# Fitting an antibody to a ferredoxin domain

This site poses a mixed chemical problem: exposed hydrocarbon and aromatic side chains lie among serines, cysteines and charged groups, so a binder must cover the former while leaving the latter with polar partners or water. The target is a (2Fe-2S) ferredoxin domain-containing protein from Anaerotruncus, and the binder is an antibody Fv. All structures and binding effects here are inferred by computation, not observed.

Target sequence: MKVLICIGSACHVNGSYRVRERFAELVRQNHLEDRVQLGSSICLGHCDQGVSIQVDGRLITGVTPENAESVFENHILKEAG

Starting Fv: VH: QVQLQQSGPEDVKPGASVKISCKASGYSITSSHAVWNWVKQSPGKGLEWLAHILVSGVSYYNPSLKSRATLTVDKSSSTVYLELRSLTSEDSSVYYCARGDSSTDVRGMDYWGQGTTVTVSS VL: DIVMTQTPSSLPVSLGDQASISCRSSQSVVFDEDNTFLEWYLQKPGQSPKLLIYKASNRFSGVPDRFSGSGSGTDFTLKISRVEAEDLGIYYCFQLLEDPFTFGAGTKLELK

Predicted complex (target, then binder):
């Protein structure tokens, strides 16, 4: 599973680094290092509405540091696990 | 071509407020990729990043501003503003606006205004 | 806050010299293996700063290839292979990984 986190300037302002850090921690806590690859991409769109991410090519918008755990559980953990 | 034009110099007394404008041309200020930054430079000293704002209003301020600053965006005039309140002599500096836009690659501040000199004297 | 430490504070050179400027961050400025949020700026006298290098090693548009950036993690270097008169000014490193974003104190490149 490949998870791309938008690193465009606007997504960075919306907290993309904090989202990435939270996802990395959750990957480690759930022992998913061999199944989930975290990467970055630029210009995923919808940068004004929060952090945009891609999970195996599927776009998820409105991600924030505050909802990152819920997004991980619903879209990454359940599908990887 | 992108140009950032700042308002002219300000001479003010301690305790006053100033509002510096930064007008963008050659670029849509409503772009969801753009970040508008403000940077301070004291005479003969280095650069200090102050704050940034998105068109959406999402913003972050350097704690060094001690809650004395407000950034706003006026879409209709393509202008970003920095308001500084409760000025002291330590606020005497040149203030730059600068744009970050990373639609193709990550870059911090690729276009800068000419700077606005603020002098606070009693 | 991430503290950026530049050395030297002043670097006297002759035209044609190689110059090397160091920047050390108090913690990692790496987003991931492909993205390091470290930049270099040049400010010439009487001018606004200009972006030279982004992502530690990428030259910005129009920047001559005599400028090169390198390093990773917390230790970064800007090199100028042959200094020209137009290269004189103050160089700043800048991290934009974590708020507040921070500059180094600057390195003045000046003639001997």
């Amino acid at each position: 599973m490949k998870v791309l986190i938008c690193i465009g300037s606007a997504c960075h302002v919306n907290g993309s680094y904090r989202v990435r850090e939270r996802f990395a921690e959750l990957v480690r806590q759930n022992h998913l290092e061999d199944r989930v690859q975290l990467g970055s991409s630029i210009c995923l769109g919808h940068c004004d509405q929060g952090v945009s991410i891609q999970v195996d090519g599927r776009l998820i918008t409105g991600v924030t540091p505050e909802n990152a755990e819920s997004v991980f559980e619903n879209h990454i953990l359940k599908e990887a696990g | 071509q992108v140009q950032l034009q700042q308002s002219g110099p300000e001479d003010v007394k301690p305790g006053a407020s100033v509002k510096i404008s930064c007008k963008a041309s050659g670029y849509s200020i409503t772009s969801s990729h753009a970040v508008w930054n403000w940077v301070k430079q004291s005479p003969g000293k280095g650069l200090e990043w102050l704050a940034h704002i998105l068109v959406s209003g999402v913003s972050y301020y350097n704690p060094s501003l001690k809650s004395r600053a407000t950034l706003t965006v006026d879409k209709s005039s393509s202008t970003v503003y920095l308001e500084l309140r409760s000025l002291t002599s330590e606020d005497s500096s040149v203030y730059y606006c600068a744009r970050g836009d990373s639609s193709t690659d990550v870059r911090g501040m690729d276009y800068w205004g000419q700077g606005t000199t603020v002098t606070v004297s009693s | 806050d991430i503290v950026m430490t530049q050395t030297p504070s002043s670097l006297p050179v002759s035209l044609g010299d190689q110059a090397s400027i160091s920047c050390r961050s108090s913690q990692s400025v790496v987003f991931d293996e492909d993205n390091t949020f470290l930049e270099w700026y040049l400010q010439k006298p009487g001018q606004s700063p200009k972006l030279l290098i982004y992502k530690a090693s990428n030259r910005f548009s129009g920047v001559p290839d005599r400028f090169s950036g390198s390093g990773s993690g917390t230790d970064f270097t800007l090199k100028i292979s042959r200094v020209e008169a137009e290269d004189l000014g103050i160089y700043y490193c800048f991290q934009l990984l974590e708020d507040p974003f921070t500059f180094g104190a600057g390195t003045k490149l000046e003639l001997k």

Numbering runs sequentially along each chain. Antibody residues are marked heavy or light, and all others belong to the target. Each round modifies the incumbent, the best design so far, and is compared with it.

## The light-chain loops and the target helix

Round 1 combines heavy S56D with light F31D/L96E. Heavy Ser56 grazes Asp48, light Phe31 lies against Ile7, Ser16, Tyr17 and Arg20, and the light Leu96 backbone hydrogen-bonds to His12. The variant is predicted to bind far more weakly. No reliable pose emerges, but losing a broad aromatic contact and placing an acid near Asp48 are both plausible costs.

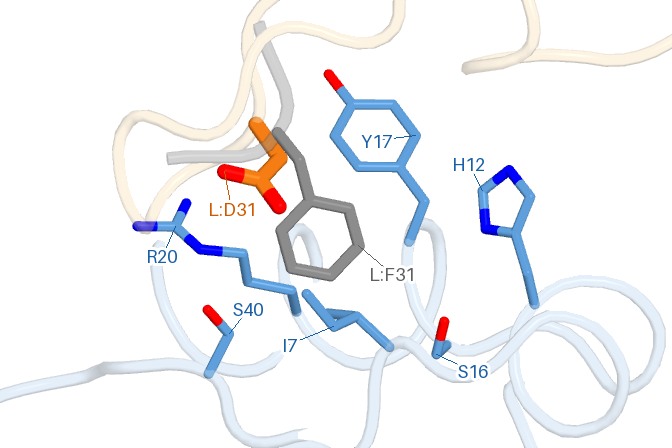
Light F31D, overlaid on the earlier pose near Ile7, Tyr17 and Arg20, with the old side chain gray, the new one orange and target residues blue. Each close-up shows one of several predicted models, with close polar atoms joined by dashes; the description keeps to bonds found in a majority of the models.

Round 2 tries light L97G/F101I. Light Leu97 contacts Tyr17 and bonds to His12 through its backbone, while light Phe101 rests against His12. A weaker binder is expected. Its placement is uncertain, though both substitutions probably leave target rings less well covered.

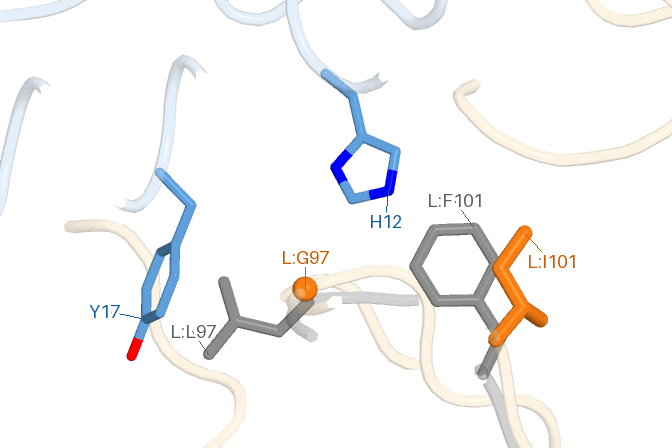
Light L97G/F101I beside His12 and Tyr17.

In round 3, heavy T104L accompanies light E98N. Heavy Thr104 brushes Ile42, and light Glu98 leans on Tyr17. Predicted binding is much weaker. Without a trustworthy pose, the loss cannot be traced to either substitution.

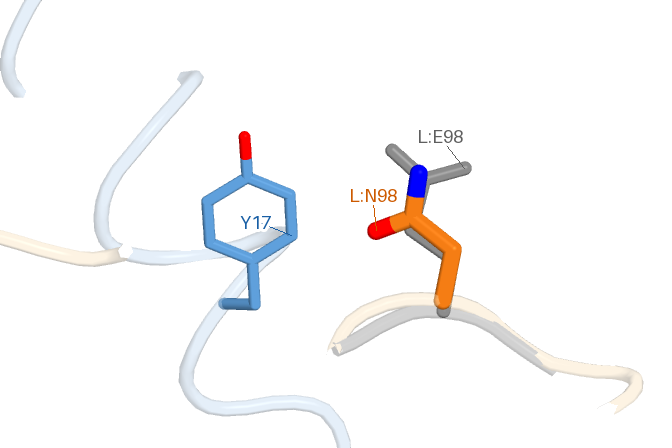
Light E98N near Tyr17, overlaid on the earlier pose.

## The heavy-chain loops and their light-chain neighbors

Round 4 makes heavy H33A/L54I/S56R. Heavy His33 meets Cys43, heavy Leu54 covers Ala10 and Val13, and heavy Ser56 just reaches Asp48. This design is predicted to bind more weakly. Arginine could in principle pair with Asp48, but the geometry is unresolved, and the other substitutions may spoil existing packing.

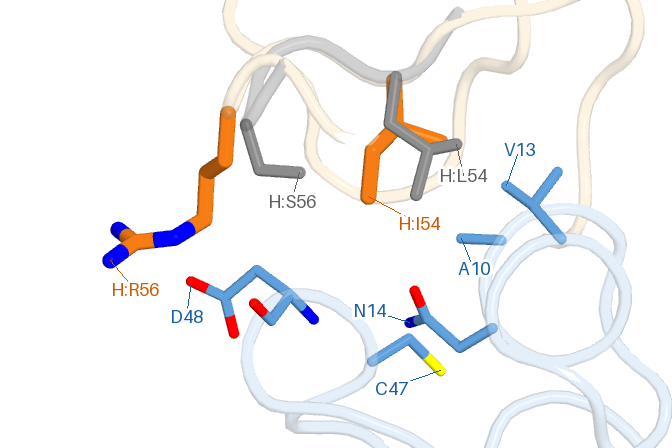
Heavy L54I/S56R with Ala10, Val13 and Asp48.

Round 5 joins heavy G100I/S103R to light F31P. Heavy Gly100 skims Ser9, heavy Ser103 skims Ile42 and Cys43, and light Phe31 spans Ile7 and the helix. The result is expected to be a far weaker binder, with no dependable pose. Added bulk may crowd CDR-H3, and proline cannot match phenylalanine's reach.

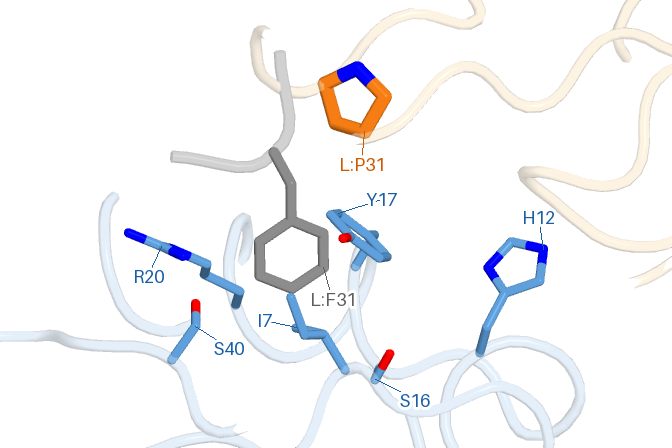
Light F31P among Ile7, Ser16, Tyr17 and Arg20.

Round 6 pairs heavy H52T, at a contact with Val13, with light L97W, at the contact with Tyr17. Binding is predicted to be much weaker. The complex is poorly defined; threonine may be too short, or tryptophan too large.

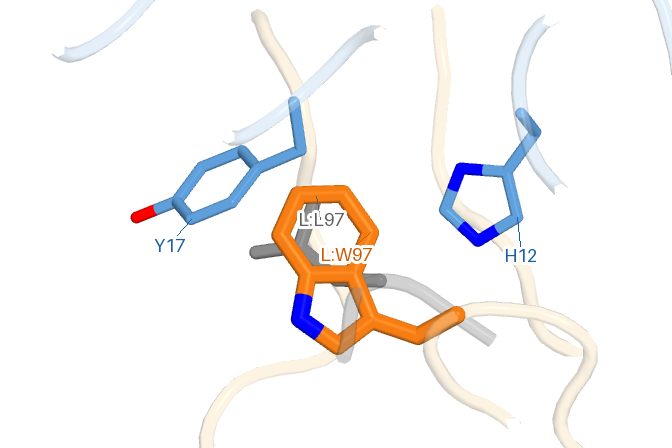
Light L97W next to His12 and Tyr17.

Round 7 introduces heavy V58T/G100P. Heavy Val58 lightly touches Val13 and Asn14, as heavy Gly100 does Ser9. The variant is predicted to bind more tightly and becomes the incumbent. Heavy Thr58 keeps the same glancing contacts, while heavy Pro100 settles against Ser9 and light Phe37 gains Ile7. Heavy Ser102 loses its hydrogen bonds to Ser9 and its contact with Gly8. Proline may help by stiffening CDR-H3, although neither substitution is tested alone.

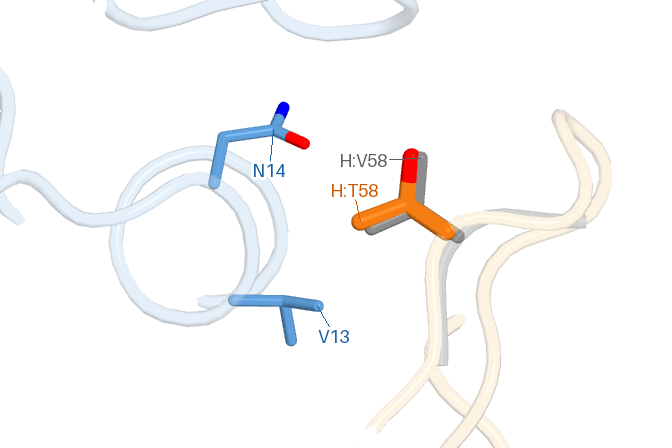
Heavy V58T beside Val13 and Asn14.

## The Arg20 and Asp48 flanks

Round 8 tests light D32Q/L97G. Light Asp32 hydrogen-bonds to Ser40, and light Leu97 lies against Tyr17. A far weaker binder is expected. The pose shifts: light Gln32 leaves Ser40 to bond with Arg20 and touch Glu21, and light Gly97 makes a backbone bond to Tyr17. Light Phe31 loses Ile7 and Ser16, and heavy Leu54 loses Ala10. The new bonds, along with added heavy-chain contacts at Cys43 and Asp48, apparently cannot repay that lost packing.

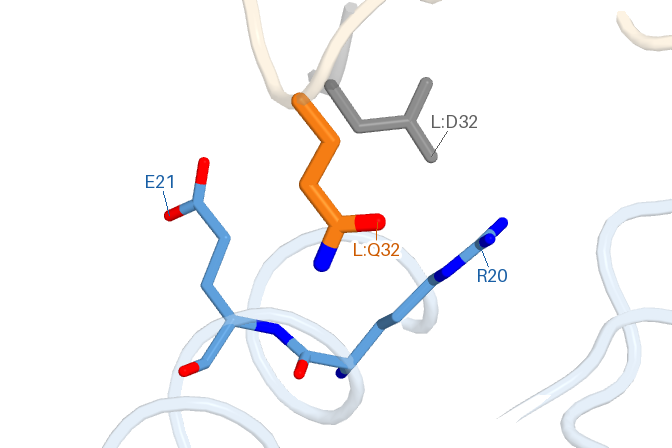
Light D32Q near Arg20 and Glu21, with the old binder overlaid on the new pose.

Round 9 brings together heavy S32M/R107H and light F31N. Heavy Ser32 grazes Asp48, heavy Arg107 bonds to the Ile7 backbone, and light Phe31 touches Ile7, the helix and Ser40. The design is predicted to bind far more weakly and cannot be placed with confidence. Aspartate, proline and asparagine at light 31 all accompany large losses, suggesting that the ring matters, though other substitutions are always present.

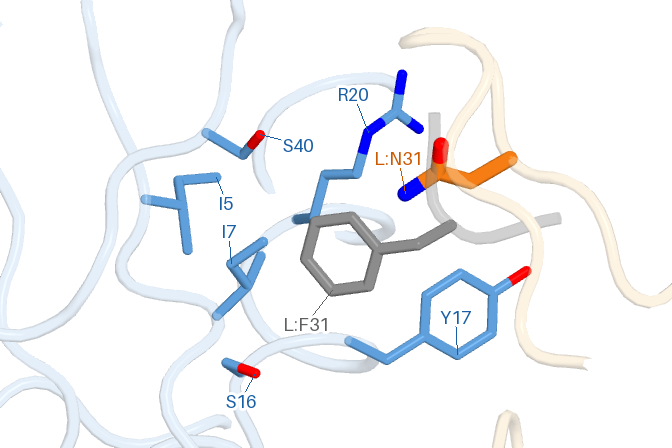
Light F31N near Ile7, Tyr17, Arg20 and Ser40, overlaid on the earlier pose.

Round 10 makes heavy S32G/H33L/S56T. Both serines sit at the fringe of Asp48, and heavy His33 at the fringe of Ala10. Weaker binding is predicted. Heavy Leu33 now contacts Ala10 and Cys47 and heavy Thr56 contacts Asp48, while heavy Gly32 makes no lasting contact. These changes do not readily explain the loss.

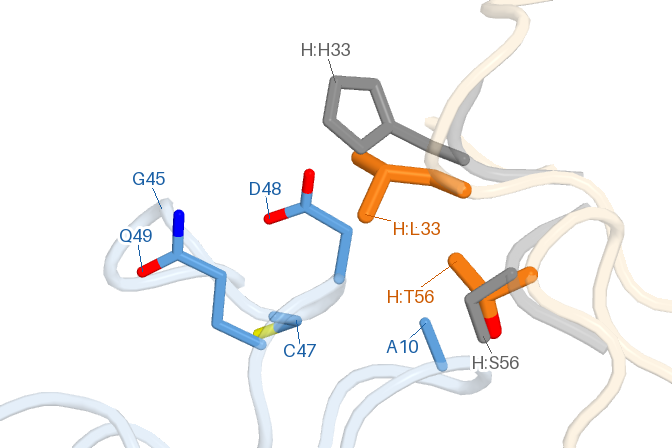
Heavy H33L/S56T around Ala10, Cys47 and Asp48.

## Around Val13 and Tyr17

Round 11 tries light V30L/F101W. Light Val30 brushes Tyr17, and light Phe101 rests on His12. This variant is expected to be a stronger binder and is carried forward. Light Leu30 remains peripheral, but light Trp101 contacts Val13 instead of His12. Light Asp32 also meets Arg20, and the heavy Arg107 backbone bonds to Ser9. The larger ring plausibly covers nonpolar Val13 better, though the credit belongs to the pair.

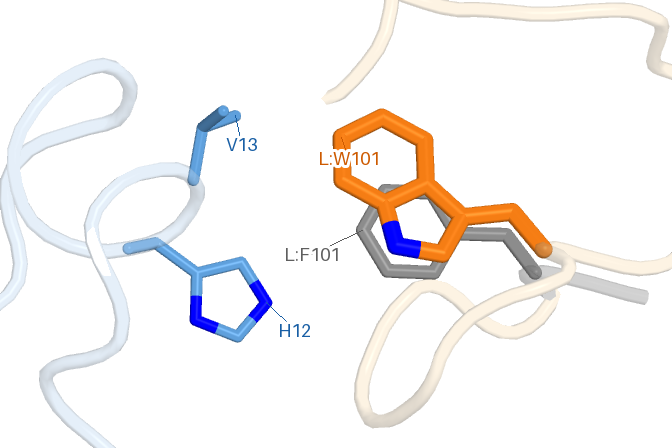
Light F101W with His12 and Val13.

Round 12 combines heavy L54F with light E98H. Heavy Leu54 covers Ala10 and Val13, and light Glu98 contacts Tyr17. The prediction is for much weaker binding. Heavy Phe54 extends to Asn14 and light Trp101 adds His12, but light His98 scarcely reaches Tyr17 and heavy Val35 loses Ser9. The bulkier ring at heavy 54 may disturb the neighboring fit, or the lost glutamate may matter.

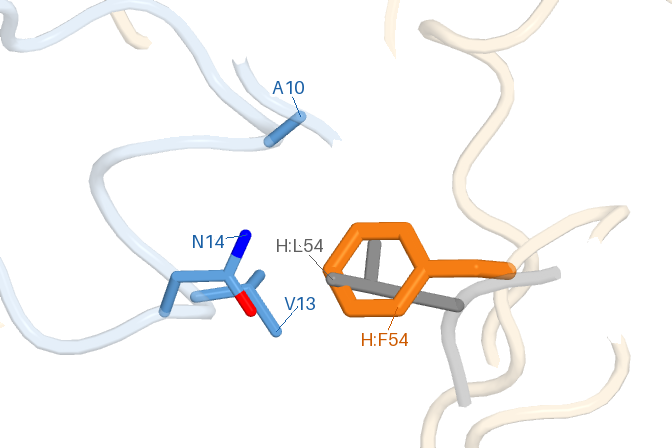
Heavy L54F against Ala10, Val13 and Asn14.

Round 13 pairs heavy S32R, where serine now contacts Asp48, with light L97F, where leucine contacts Tyr17. It is expected to give a far weaker binder. Heavy Arg32 forms a salt bridge with Asp48 and light Phe97 retains Tyr17, yet light Glu98 loses Tyr17 and light Asp32 loses Arg20. An exposed ion pair competes with water and may not offset a loosened light-chain fit.

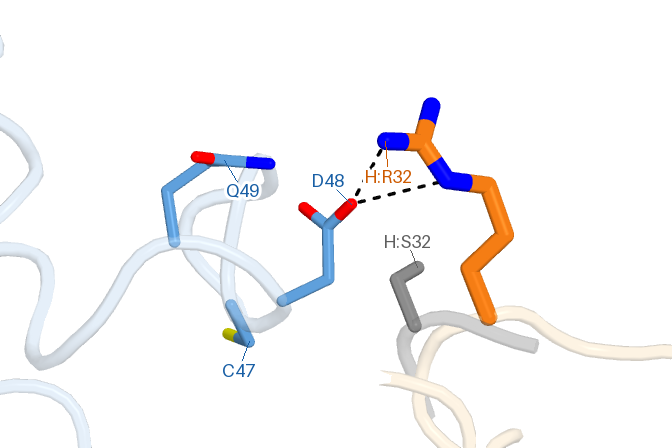
Heavy S32R beside Cys47, Asp48 and Gln49.

## CDR-H3 and Ser9

Round 14 introduces heavy A34L/S103A/D105S. Heavy Ala34 and Ser103 have no persistent target contact, while heavy Asp105 lies against Ile42. The design is predicted to bind more tightly and takes over as incumbent. Heavy Leu34 stays off the target, but heavy Ala103 makes backbone-to-backbone hydrogen bonds with Ser9 and Ala10, and heavy Ser105 does so with Ser9. The heavy Ser102 backbone also bonds to Ser9, as heavy Arg107 lets go, and heavy Val106 gains Ile7 and Ile42. Smaller side chains, and the removal of a charge beside Ile42, may let the loop seat closer.

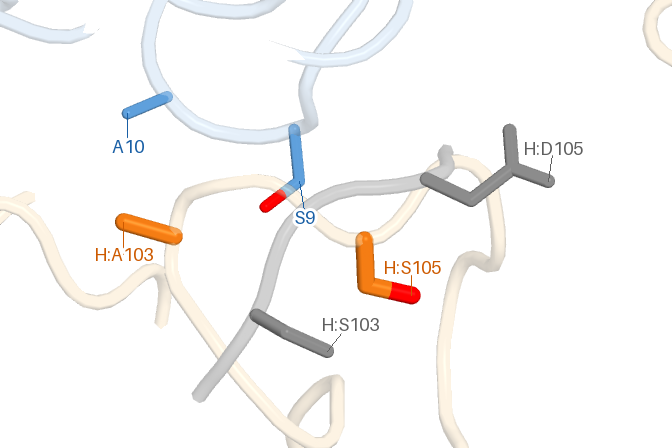
Heavy S103A/D105S near Ser9 and Ala10, with the old binder overlaid on the new pose.

Round 15 makes heavy H33S/P100S/A103S. Heavy His33 now contacts Cys47 and Asp48, heavy Pro100 sits against Ser9, and heavy Ala103 bonds to Ser9 and Ala10. A much weaker binder is expected. All three serines make only glancing contacts, heavy Ser102 and Ser105 lose their bonds to Ser9, and heavy Val106 loses Ile42. Despite a few new contacts nearby, the loop appears to lose its seated shape.

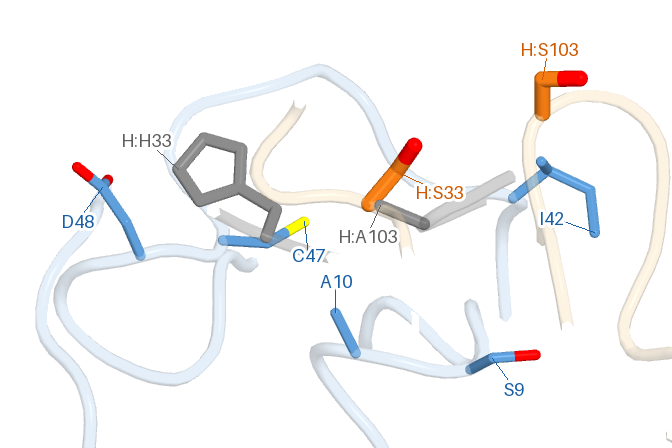
Heavy H33S/A103S with Ser9, Ala10, Ile42, Cys47 and Asp48.

Round 16 tests heavy P100L/T104E/S105V. Heavy Pro100 contacts Ser9, heavy Thr104 contacts Cys43, and heavy Ser105 bonds to the Ser9 backbone. Predicted binding is far weaker. Heavy Leu100 keeps Ser9, but heavy Glu104 only skims the target and heavy Val105 disengages. Heavy Ala103 loses its bonds to Ser9, and heavy His33 loses Asp48. Larger side chains and the missing proline probably disrupt the backbone pairing.

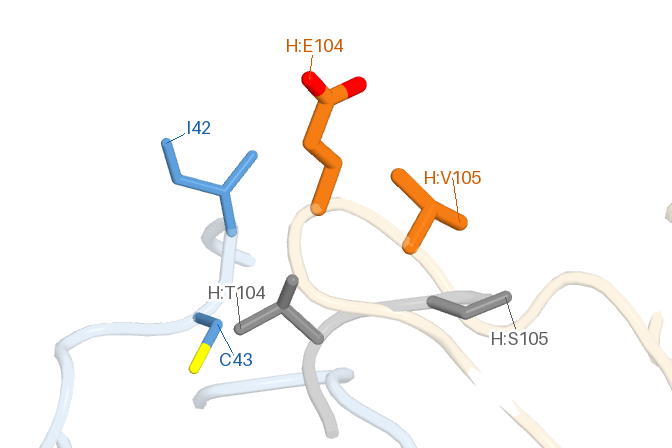
Heavy T104E/S105V near Ile42 and Cys43, with the old binder overlaid on the new pose.

## The interface as a whole

The best design comes from round 14 and carries heavy A34L/V58T/G100P/S103A/D105S with light V30L/F101W. It is predicted to bind far more tightly than the starting Fv, with a confidently modelled interface.

Final Fv: VH: QVQLQQSGPEDVKPGASVKISCKASGYSITSSHLVWNWVKQSPGKGLEWLAHILVSGTSYYNPSLKSRATLTVDKSSSTVYLELRSLTSEDSSVYYCARPDSATSVRGMDYWGQGTTVTVSS VL: DIVMTQTPSSLPVSLGDQASISCRSSQSVLFDEDNTFLEWYLQKPGQSPKLLIYKASNRFSGVPDRFSGSGSGTDFTLKISRVEAEDLGIYYCFQLLEDPWTFGAGTKLELK

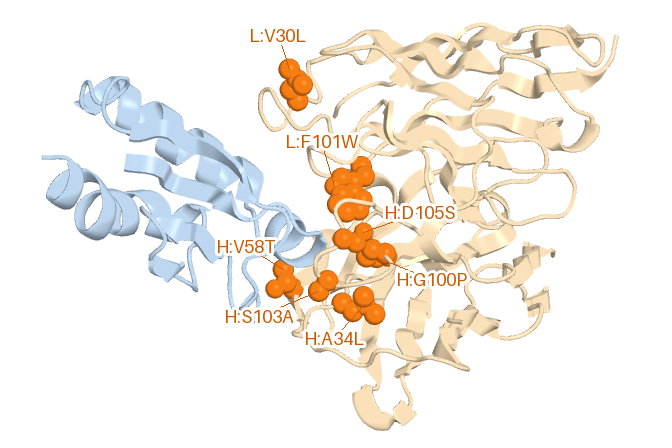
The final complex, with the target pale blue, the binder pale orange and side chains that differ from the start as orange spheres.

The predictions favor a CDR-H3 that meets Ser9 and Ala10 with its backbone, with proline at heavy 100, small uncharged residues at heavy 103 and 105, and heavy Val106 against Ile7 and Ile42. They favor an aromatic ring at light 31 across Ile7 and the helix, leucine at light 97 and glutamate at light 98 beside Tyr17, and tryptophan at light 101 against Val13. Heavy Val35, His52 and Leu54 complete the cover over Ser9, Ala10 and Val13. Polar support comes from light Asp32 and Asn35 at Ser40 and from the light 96 and 97 backbones at His12.

The predictions disfavor removing the light 31 ring, swapping light Leu97 for glycine or an aromatic, crowding the CDR-H3 tip, and gaining contacts at Asp48 while losing packing elsewhere. Because every round changes several residues, each single-position preference remains an inference.